The target is a polymerase beta nucleotidyltransferase domain-containing protein from the PVC group of bacteria, shown here as what may be a single domain: MKDIIEKIKTAICDLEKTNGNILVFALFLREGLFDKWDIIVAASWLDSKKMDDYKIISSEIQKVLNDSEFLQFSRIVILDQDDPVVSFLQNLKTIKNGSYQEFSGEVLSNQFGFTIKRAYLLRSQKIDKTSSN

The starting design is a minibinder of 78 residues: LKELLDQVAELFGDVLRANFGDGPVEAKAVEIFKESEDAVIVNLLVVDEGGQHQVRIIEVPKSTERYRKLLELLKAMQ

The site on the target combines a strand, running from Arg75 to Leu79, with a helical surface that presents Met51, Tyr54, Lys55, Gln62, Asp67, Phe70 and Leu71. The binder meets it mainly with a three-stranded sheet, whose third strand forms backbone hydrogen bonds with the target's Ser74 and Ile76. Every structure and change in binding described here comes from a computational model, and none has been observed experimentally.

All substitutions are in the binder. Each variant is made from, and compared with, the best design so far, called the parent sequence.

Q: What happens when Val55, in the third strand, is changed to Ser?

A: Predicted affinity falls, and Val55 stays. Valine rests against the target's Met51 and Tyr54 while its backbone pairs with Ile76. Serine keeps the backbone bond and the tyrosine contact but no longer reaches the methionine. A small hydroxyl group is probably a poor replacement for a branched hydrocarbon that both suits a strand and covers this nonpolar patch.

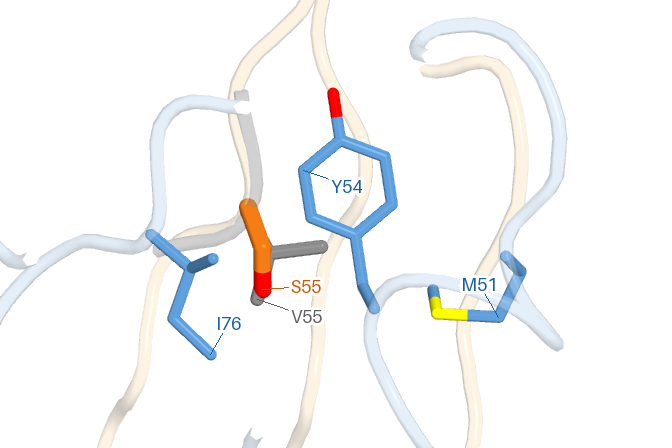
Val55 to Ser beside the target's Met51, Tyr54 and Ile76, with the old side chain gray, the new one orange and target residues blue. Each close-up shows one of several predicted models, with close polar atoms joined by dashes; only those that persist from model to model count as bonds in the text.

Q: How does the design respond to Ile41 to Phe together with Gln54 to Arg?

A: The calculation disfavors the pair, and neither is kept. In the second strand, phenylalanine touches the target's Phe70 and Leu71, as isoleucine does. In the third, arginine replaces glutamine's hydrogen bond to the target's Arg75 with a meeting of positive charges. That repulsion is a plausible cost, even though the binder's Asp22 gains a salt bridge to Arg75, but the larger ring at 41 may also contribute.

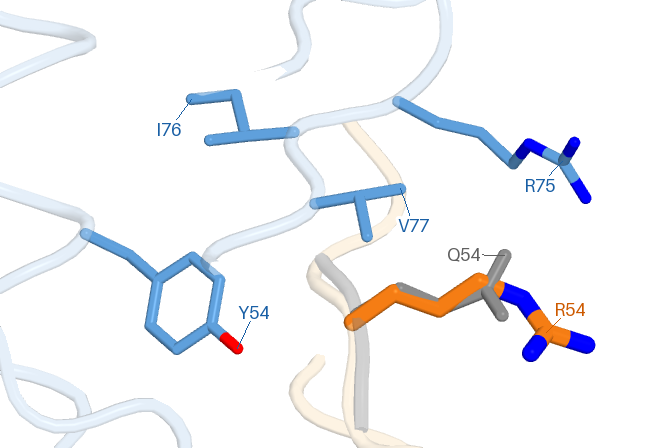
Gln54 to Arg, with the target's Tyr54, Arg75, Ile76 and Val77.

Q: What does Lys34 to Ser do in the first strand?

A: Predicted affinity is about the same, so the parent sequence stands. Lysine lies against the target's Gln62 and forms a salt bridge with Asp67, whereas serine offers a hydrogen bond to Gln62. Either the new bond compensates or the bridge is worth little. The binder's Val55 also slips off the target's Met51 here, so that lost contact alone is unlikely to explain the first result.

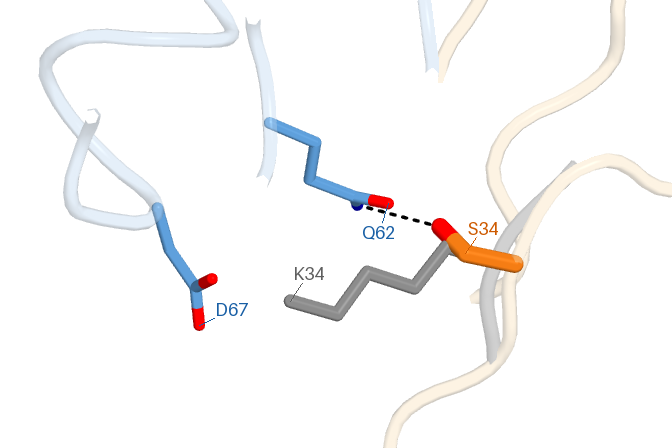
Lys34 to Ser near the target's Gln62 and Asp67.

Q: And Arg56 to Ile, in the third strand?

A: Predicted affinity rises, and this variant becomes the parent sequence. Arg56 holds its positive charge close to the target's Arg75. Isoleucine still lies against that residue, so the likely benefit is nonpolar contact without the repulsion. Two hydrogen bonds also appear, from the binder's Asn19 to the target's Arg30 and from the binder's Gln52 to the backbone of the target's Ile78.

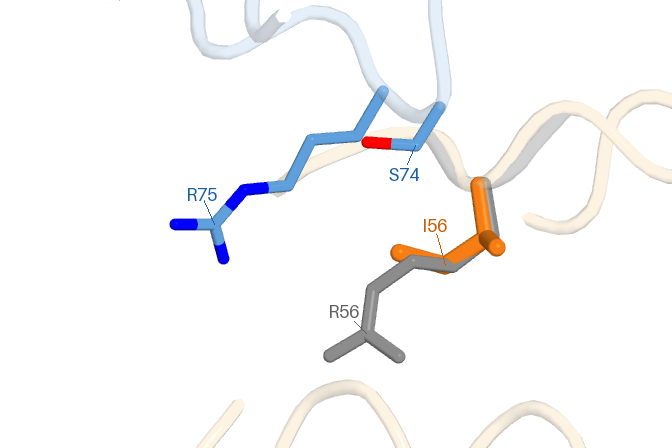
Arg56 to Ile alongside the target's Ser74 and Arg75.

Q: What comes of combining Gln54 to Trp with Glu59 to Trp?

A: This variant is disfavored by the calculation and is dropped. Trp54 still touches the target's Arg75 and Val77 but lacks glutamine's hydrogen bond to Arg75. Trp59 meets the target's Leu71, as glutamate does. Neither large ring finds a new partner. The missing bond may matter, although this variant cannot separate the two substitutions.

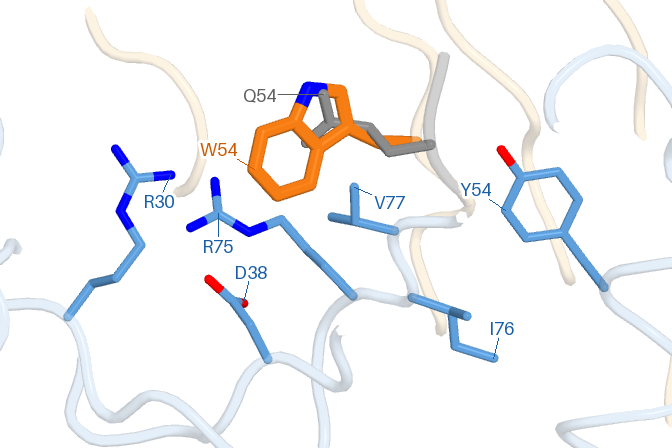
Gln54 to Trp among target residues including Arg30, Arg75 and Val77.

Q: How does Glu59 to Met fare alone?

A: The calculation has no clear preference, and Glu59 remains. Both side chains touch the target's Leu71 from the third strand, and no other contact changes. Methionine might seem the more natural partner for leucine, but this contact appears to care little about charge.

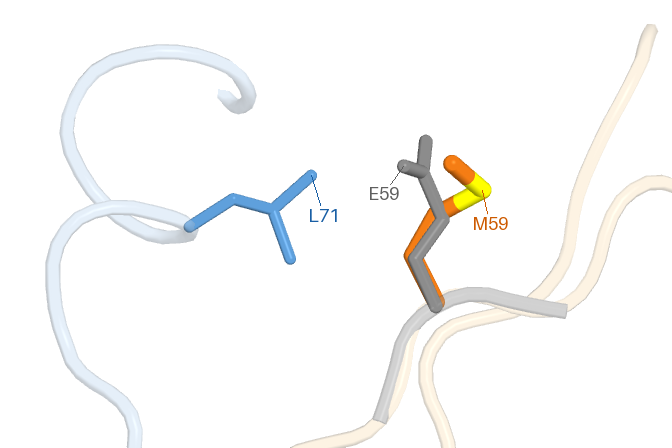
Glu59 to Met next to the target's Leu71.

Q: What is the effect of Val55 to Phe?

A: Predicted affinity falls sharply, and valine is retained. The ring keeps the contacts with the target's Met51 and Tyr54 and the backbone bond to Ile76, and now presses against Ile76 too. Elsewhere, however, the binder's Asn19, Lys34 and Ile57 lose contact with the target's Arg30, Gln62 and Arg75, respectively. The ring may be too bulky for the partners to settle together. With the serine result, this suggests a space suited to a compact nonpolar group.

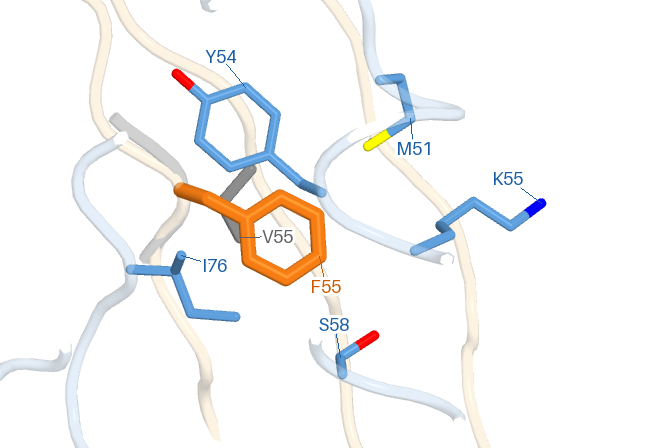
Val55 to Phe amid the target's Met51, Tyr54, Lys55, Ser58 and Ile76.

Q: What about Val30 to Leu with Ile56 to Glu?

A: The pair is disfavored by the calculation, leaving the parent sequence in place. Position 30, in the first strand, only grazes the target's Met51 with either side chain. Glu56 lies against the target's Arg75 but forms no salt bridge, and the binder's Gln52 loses contact with the target's Val77. An opposite charge nearby does not guarantee an ion pair. Giving up isoleucine's nonpolar surface may be the cost, though Leu30 could share responsibility.

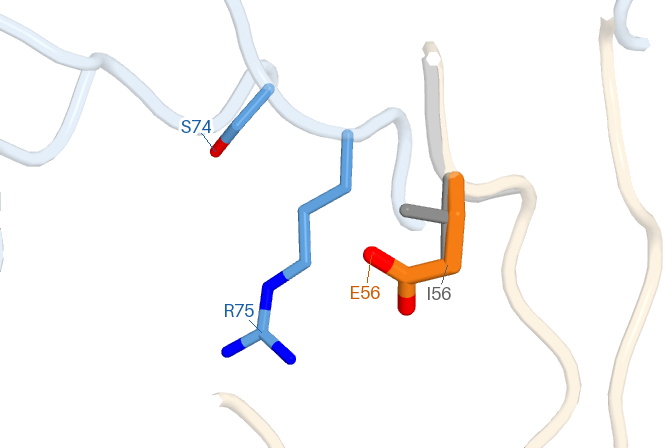
Ile56 to Glu beside the target's Ser74 and Arg75.

Q: How does the second strand respond to Ile41 to Leu?

A: Predicted affinity falls, so Ile41 stays. Isoleucine touches both Phe70 and Leu71 of the target, while leucine reaches only Phe70. The binder's Phe33 also loses the target's Ser58 and Ser59, and the binder's Ile57 loses the target's Phe73. Since the two side chains are isomers, shape is the likely issue: branching near the backbone suits a strand and may help position the neighbors.

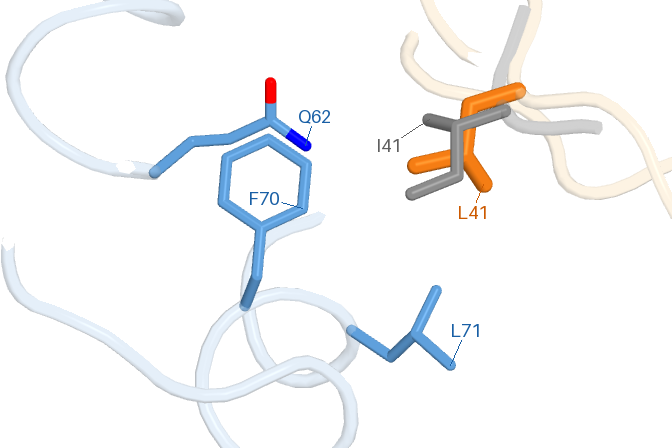
Ile41 to Leu, with the target's Gln62, Phe70 and Leu71.

Q: What follows from Glu31 to Pro plus Gln52 to Glu?

A: The calculation strongly disfavors this variant, which is discarded, and the model cannot place it reliably on the target. In the parent sequence, Glu31 touches the target's Met51 and forms a salt bridge with Lys55, while Gln52 touches the target's Val77 and hydrogen-bonds to the Ile78 backbone. Proline lacks an amide hydrogen and could disrupt the first strand, and glutamate lacks glutamine's side-chain donor. Either or both could be responsible.

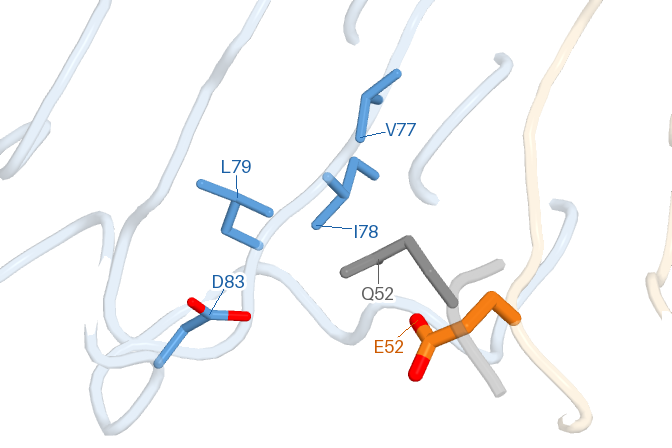
Gln52 to Glu near the target's Val77, Ile78, Leu79 and Asp83.

Q: What happens with Leu1 to Asn and Asn43 to Leu?

A: The pair is favored by the calculation, and both substitutions enter the parent sequence. The terminal residue has no consistent target contact in either form. Position 43, in the second strand, touches the target's Met51 before and after, but now offers hydrocarbon in place of a polar amide. That better match to methionine is the likelier explanation, although neither substitution is tested alone.

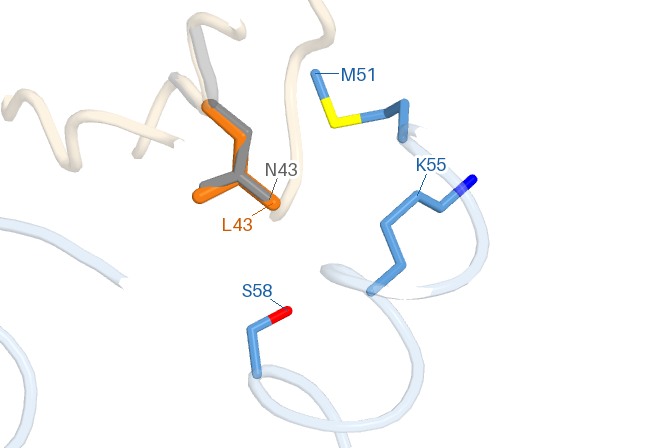
Asn43 to Leu beside the target's Met51, Lys55 and Ser58.

Q: What does Lys34 to Tyr do?

A: Predicted affinity holds roughly level, and lysine stays. Tyrosine keeps the contact with the target's Gln62 but gives up Asp67, salt bridge included. The binder's Ile41 also loses the target's Phe70. As with serine, the bridge appears dispensable.

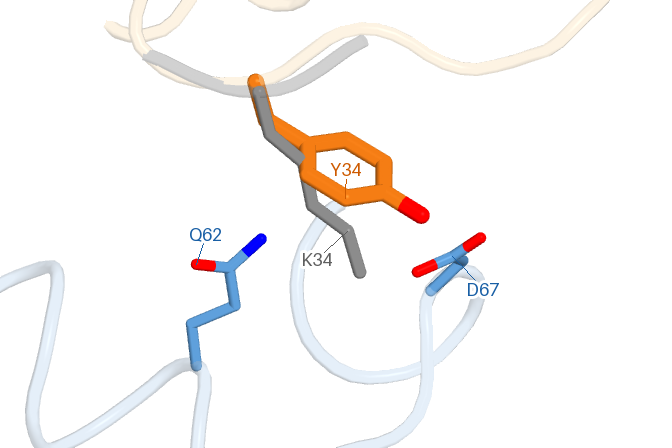
Lys34 to Tyr near the target's Gln62 and Asp67.

Q: And Asn19 to Gln, combined with Lys34 to Ser?

A: The calculation rates this about equal to the parent sequence, which is retained. From the binder's first helix, the longer Gln19 keeps the hydrogen bond to the target's Arg30 and adds one to Ser74. Ser34 again trades the bridge to the target's Asp67 for a hydrogen bond to Gln62. Polar bonds like these may gain little because water can satisfy the same groups.

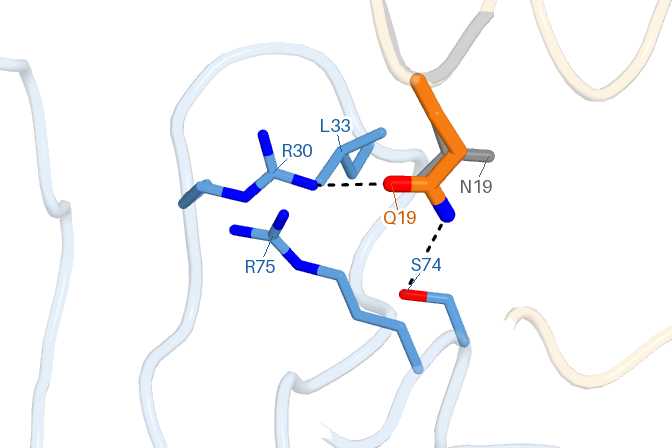
Asn19 to Gln, with the target's Arg30, Leu33, Ser74 and Arg75.

Q: How do Ile56 to Val and Glu59 to Gln fare together?

A: Predicted affinity is essentially unchanged, and neither is adopted. The shorter Val56 only brushes the target's Ser74 and Arg75, while Gln59 keeps the contact with the target's Leu71. Close packing at 56 may therefore matter less than having an uncharged, nonpolar residue there.

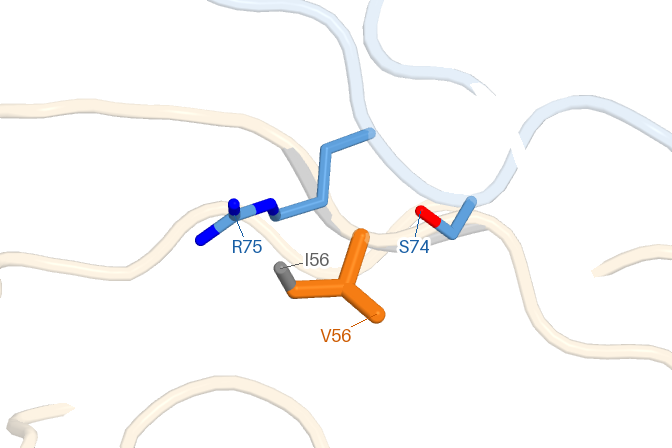
Ile56 to Val alongside the target's Ser74 and Arg75.

Q: What is the result of Glu31 to Lys with Glu59 to Gly?

A: The calculation neither favors nor disfavors the pair, so both glutamates stay. Lys31 loses the target's Met51 and turns the salt bridge with Lys55 into a like-charge approach, while Gly59 hardly reaches the target's Leu71. The parent's Glu31 also sits near the target's negative Asp52, so reversing its charge may exchange one repulsion for another. This tolerance suggests that losing the bridge is not by itself what harms the proline variant.

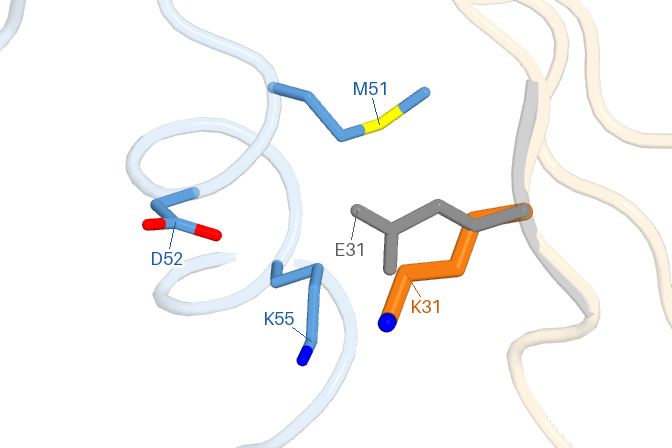
Glu31 to Lys beside the target's Met51, Asp52 and Lys55.

Q: What does Leu45 to Trp change in the second strand?

A: Predicted affinity shows no clear shift, and Leu45 remains. Leucine touches the target's Met51 and Tyr54, whereas tryptophan touches Met51 and Lys49. The binder's Ala29 loses the target's Met51, and the binder's Gln52 loses its hydrogen bond to the target's Ile78. The ring seems to redistribute contact without improving it.

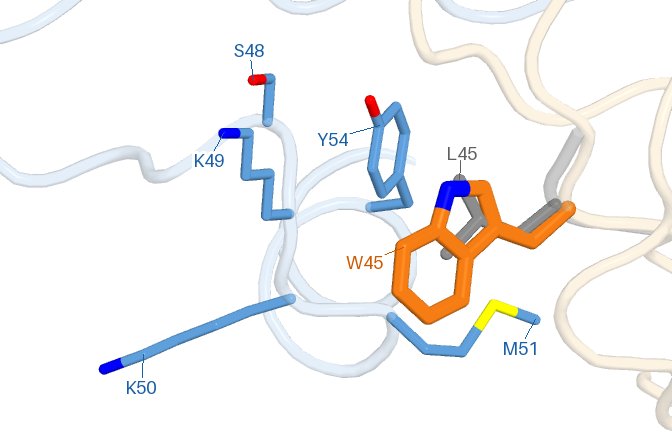
Leu45 to Trp among the target's Ser48, Lys49, Lys50, Met51 and Tyr54.

Q: What about His53 to Tyr, in the third strand?

A: The calculation treats the two about equally, so histidine is kept. Either ring rests on the target's Ser48 and Lys49, and the hydrogen bond from the binder's backbone to the target's Tyr54 persists. Exchanging one polar aromatic side chain for another apparently preserves what this position supplies.

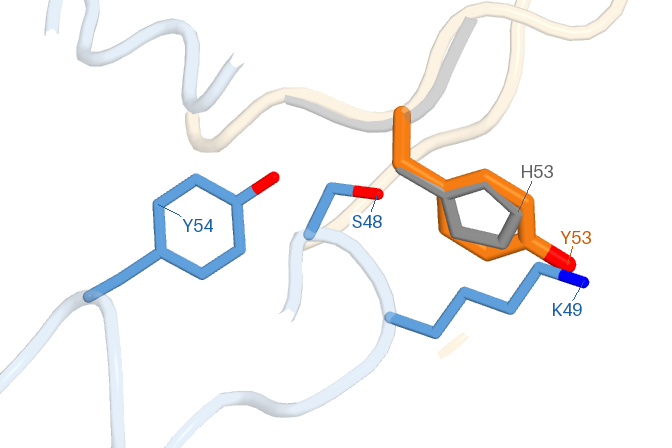
His53 to Tyr, with the target's Ser48, Lys49 and Tyr54.

Q: How does the design respond to Asn19 to Thr with Ile56 to Leu?

A: Predicted affinity stays about where it is, and the parent sequence is kept. Thr19 loses the hydrogen bond to the target's Arg30 and only skims Arg75, while Leu56 lies against Arg75 as isoleucine does. The binder's Gln52 also loses the target's Val77 and Ile78. Both hydrogen bonds that arrived with Ile56 are thus gone without evident cost, which supports relief of repulsion as the reason for that earlier gain.

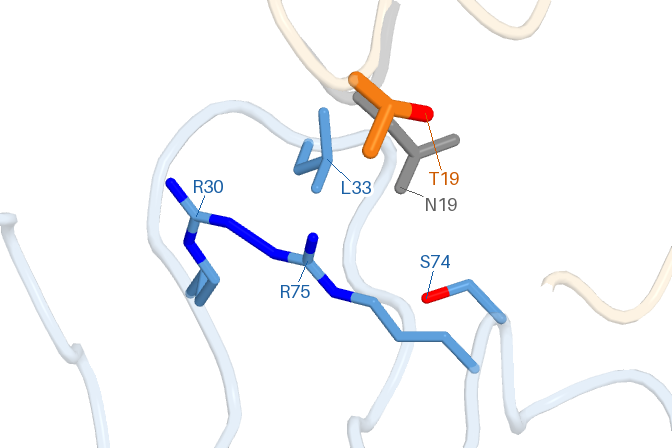
Asn19 to Thr near the target's Arg30, Leu33, Ser74 and Arg75.

The best design overall carries Leu1 to Asn, Asn43 to Leu and Arg56 to Ile. Its predicted affinity is far above that of the start, and its interface is modelled with confidence. Its sequence is: NKELLDQVAELFGDVLRANFGDGPVEAKAVEIFKESEDAVIVLLLVVDEGGQHQVIIIEVPKSTERYRKLLELLKAMQ

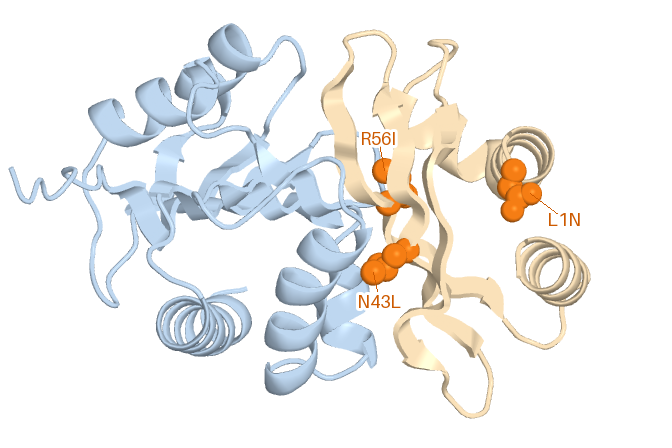
The whole final complex, with the target pale blue, the binder pale orange and the side chains that differ from the start as orange spheres.

For this target, the predictions favor a binder whose edge strand pairs, through positions 55 and 57, with the backbone of the target's Ile76 and Ser74, supported by well-fitted nonpolar side chains. Valine at 55 suits the target's Met51 and Tyr54, and isoleucine at 41 suits Phe70 and Leu71. Leucine at 43 probably helps cover the target's Met51. The binder's Phe33 and Ile57 also make broad contact, including with the target's Phe70, but are never varied.

Beside the target's Arg75, the predictions favor an aliphatic residue at 56 and, less certainly, a hydrogen-bonding glutamine at 54. Binder positions 19, 34, 45, 53 and 59 tolerate the alternatives tried, as does 31 with lysine, and the salt bridges from 31 and 34 seem to add little. The choices to avoid are arginine at 56, a small polar or bulky aromatic residue at 55, and leucine at 41. Evidence from paired substitutions also cautions against arginine or tryptophan at 54, glutamate at 56, and proline at 31 combined with glutamate at 52.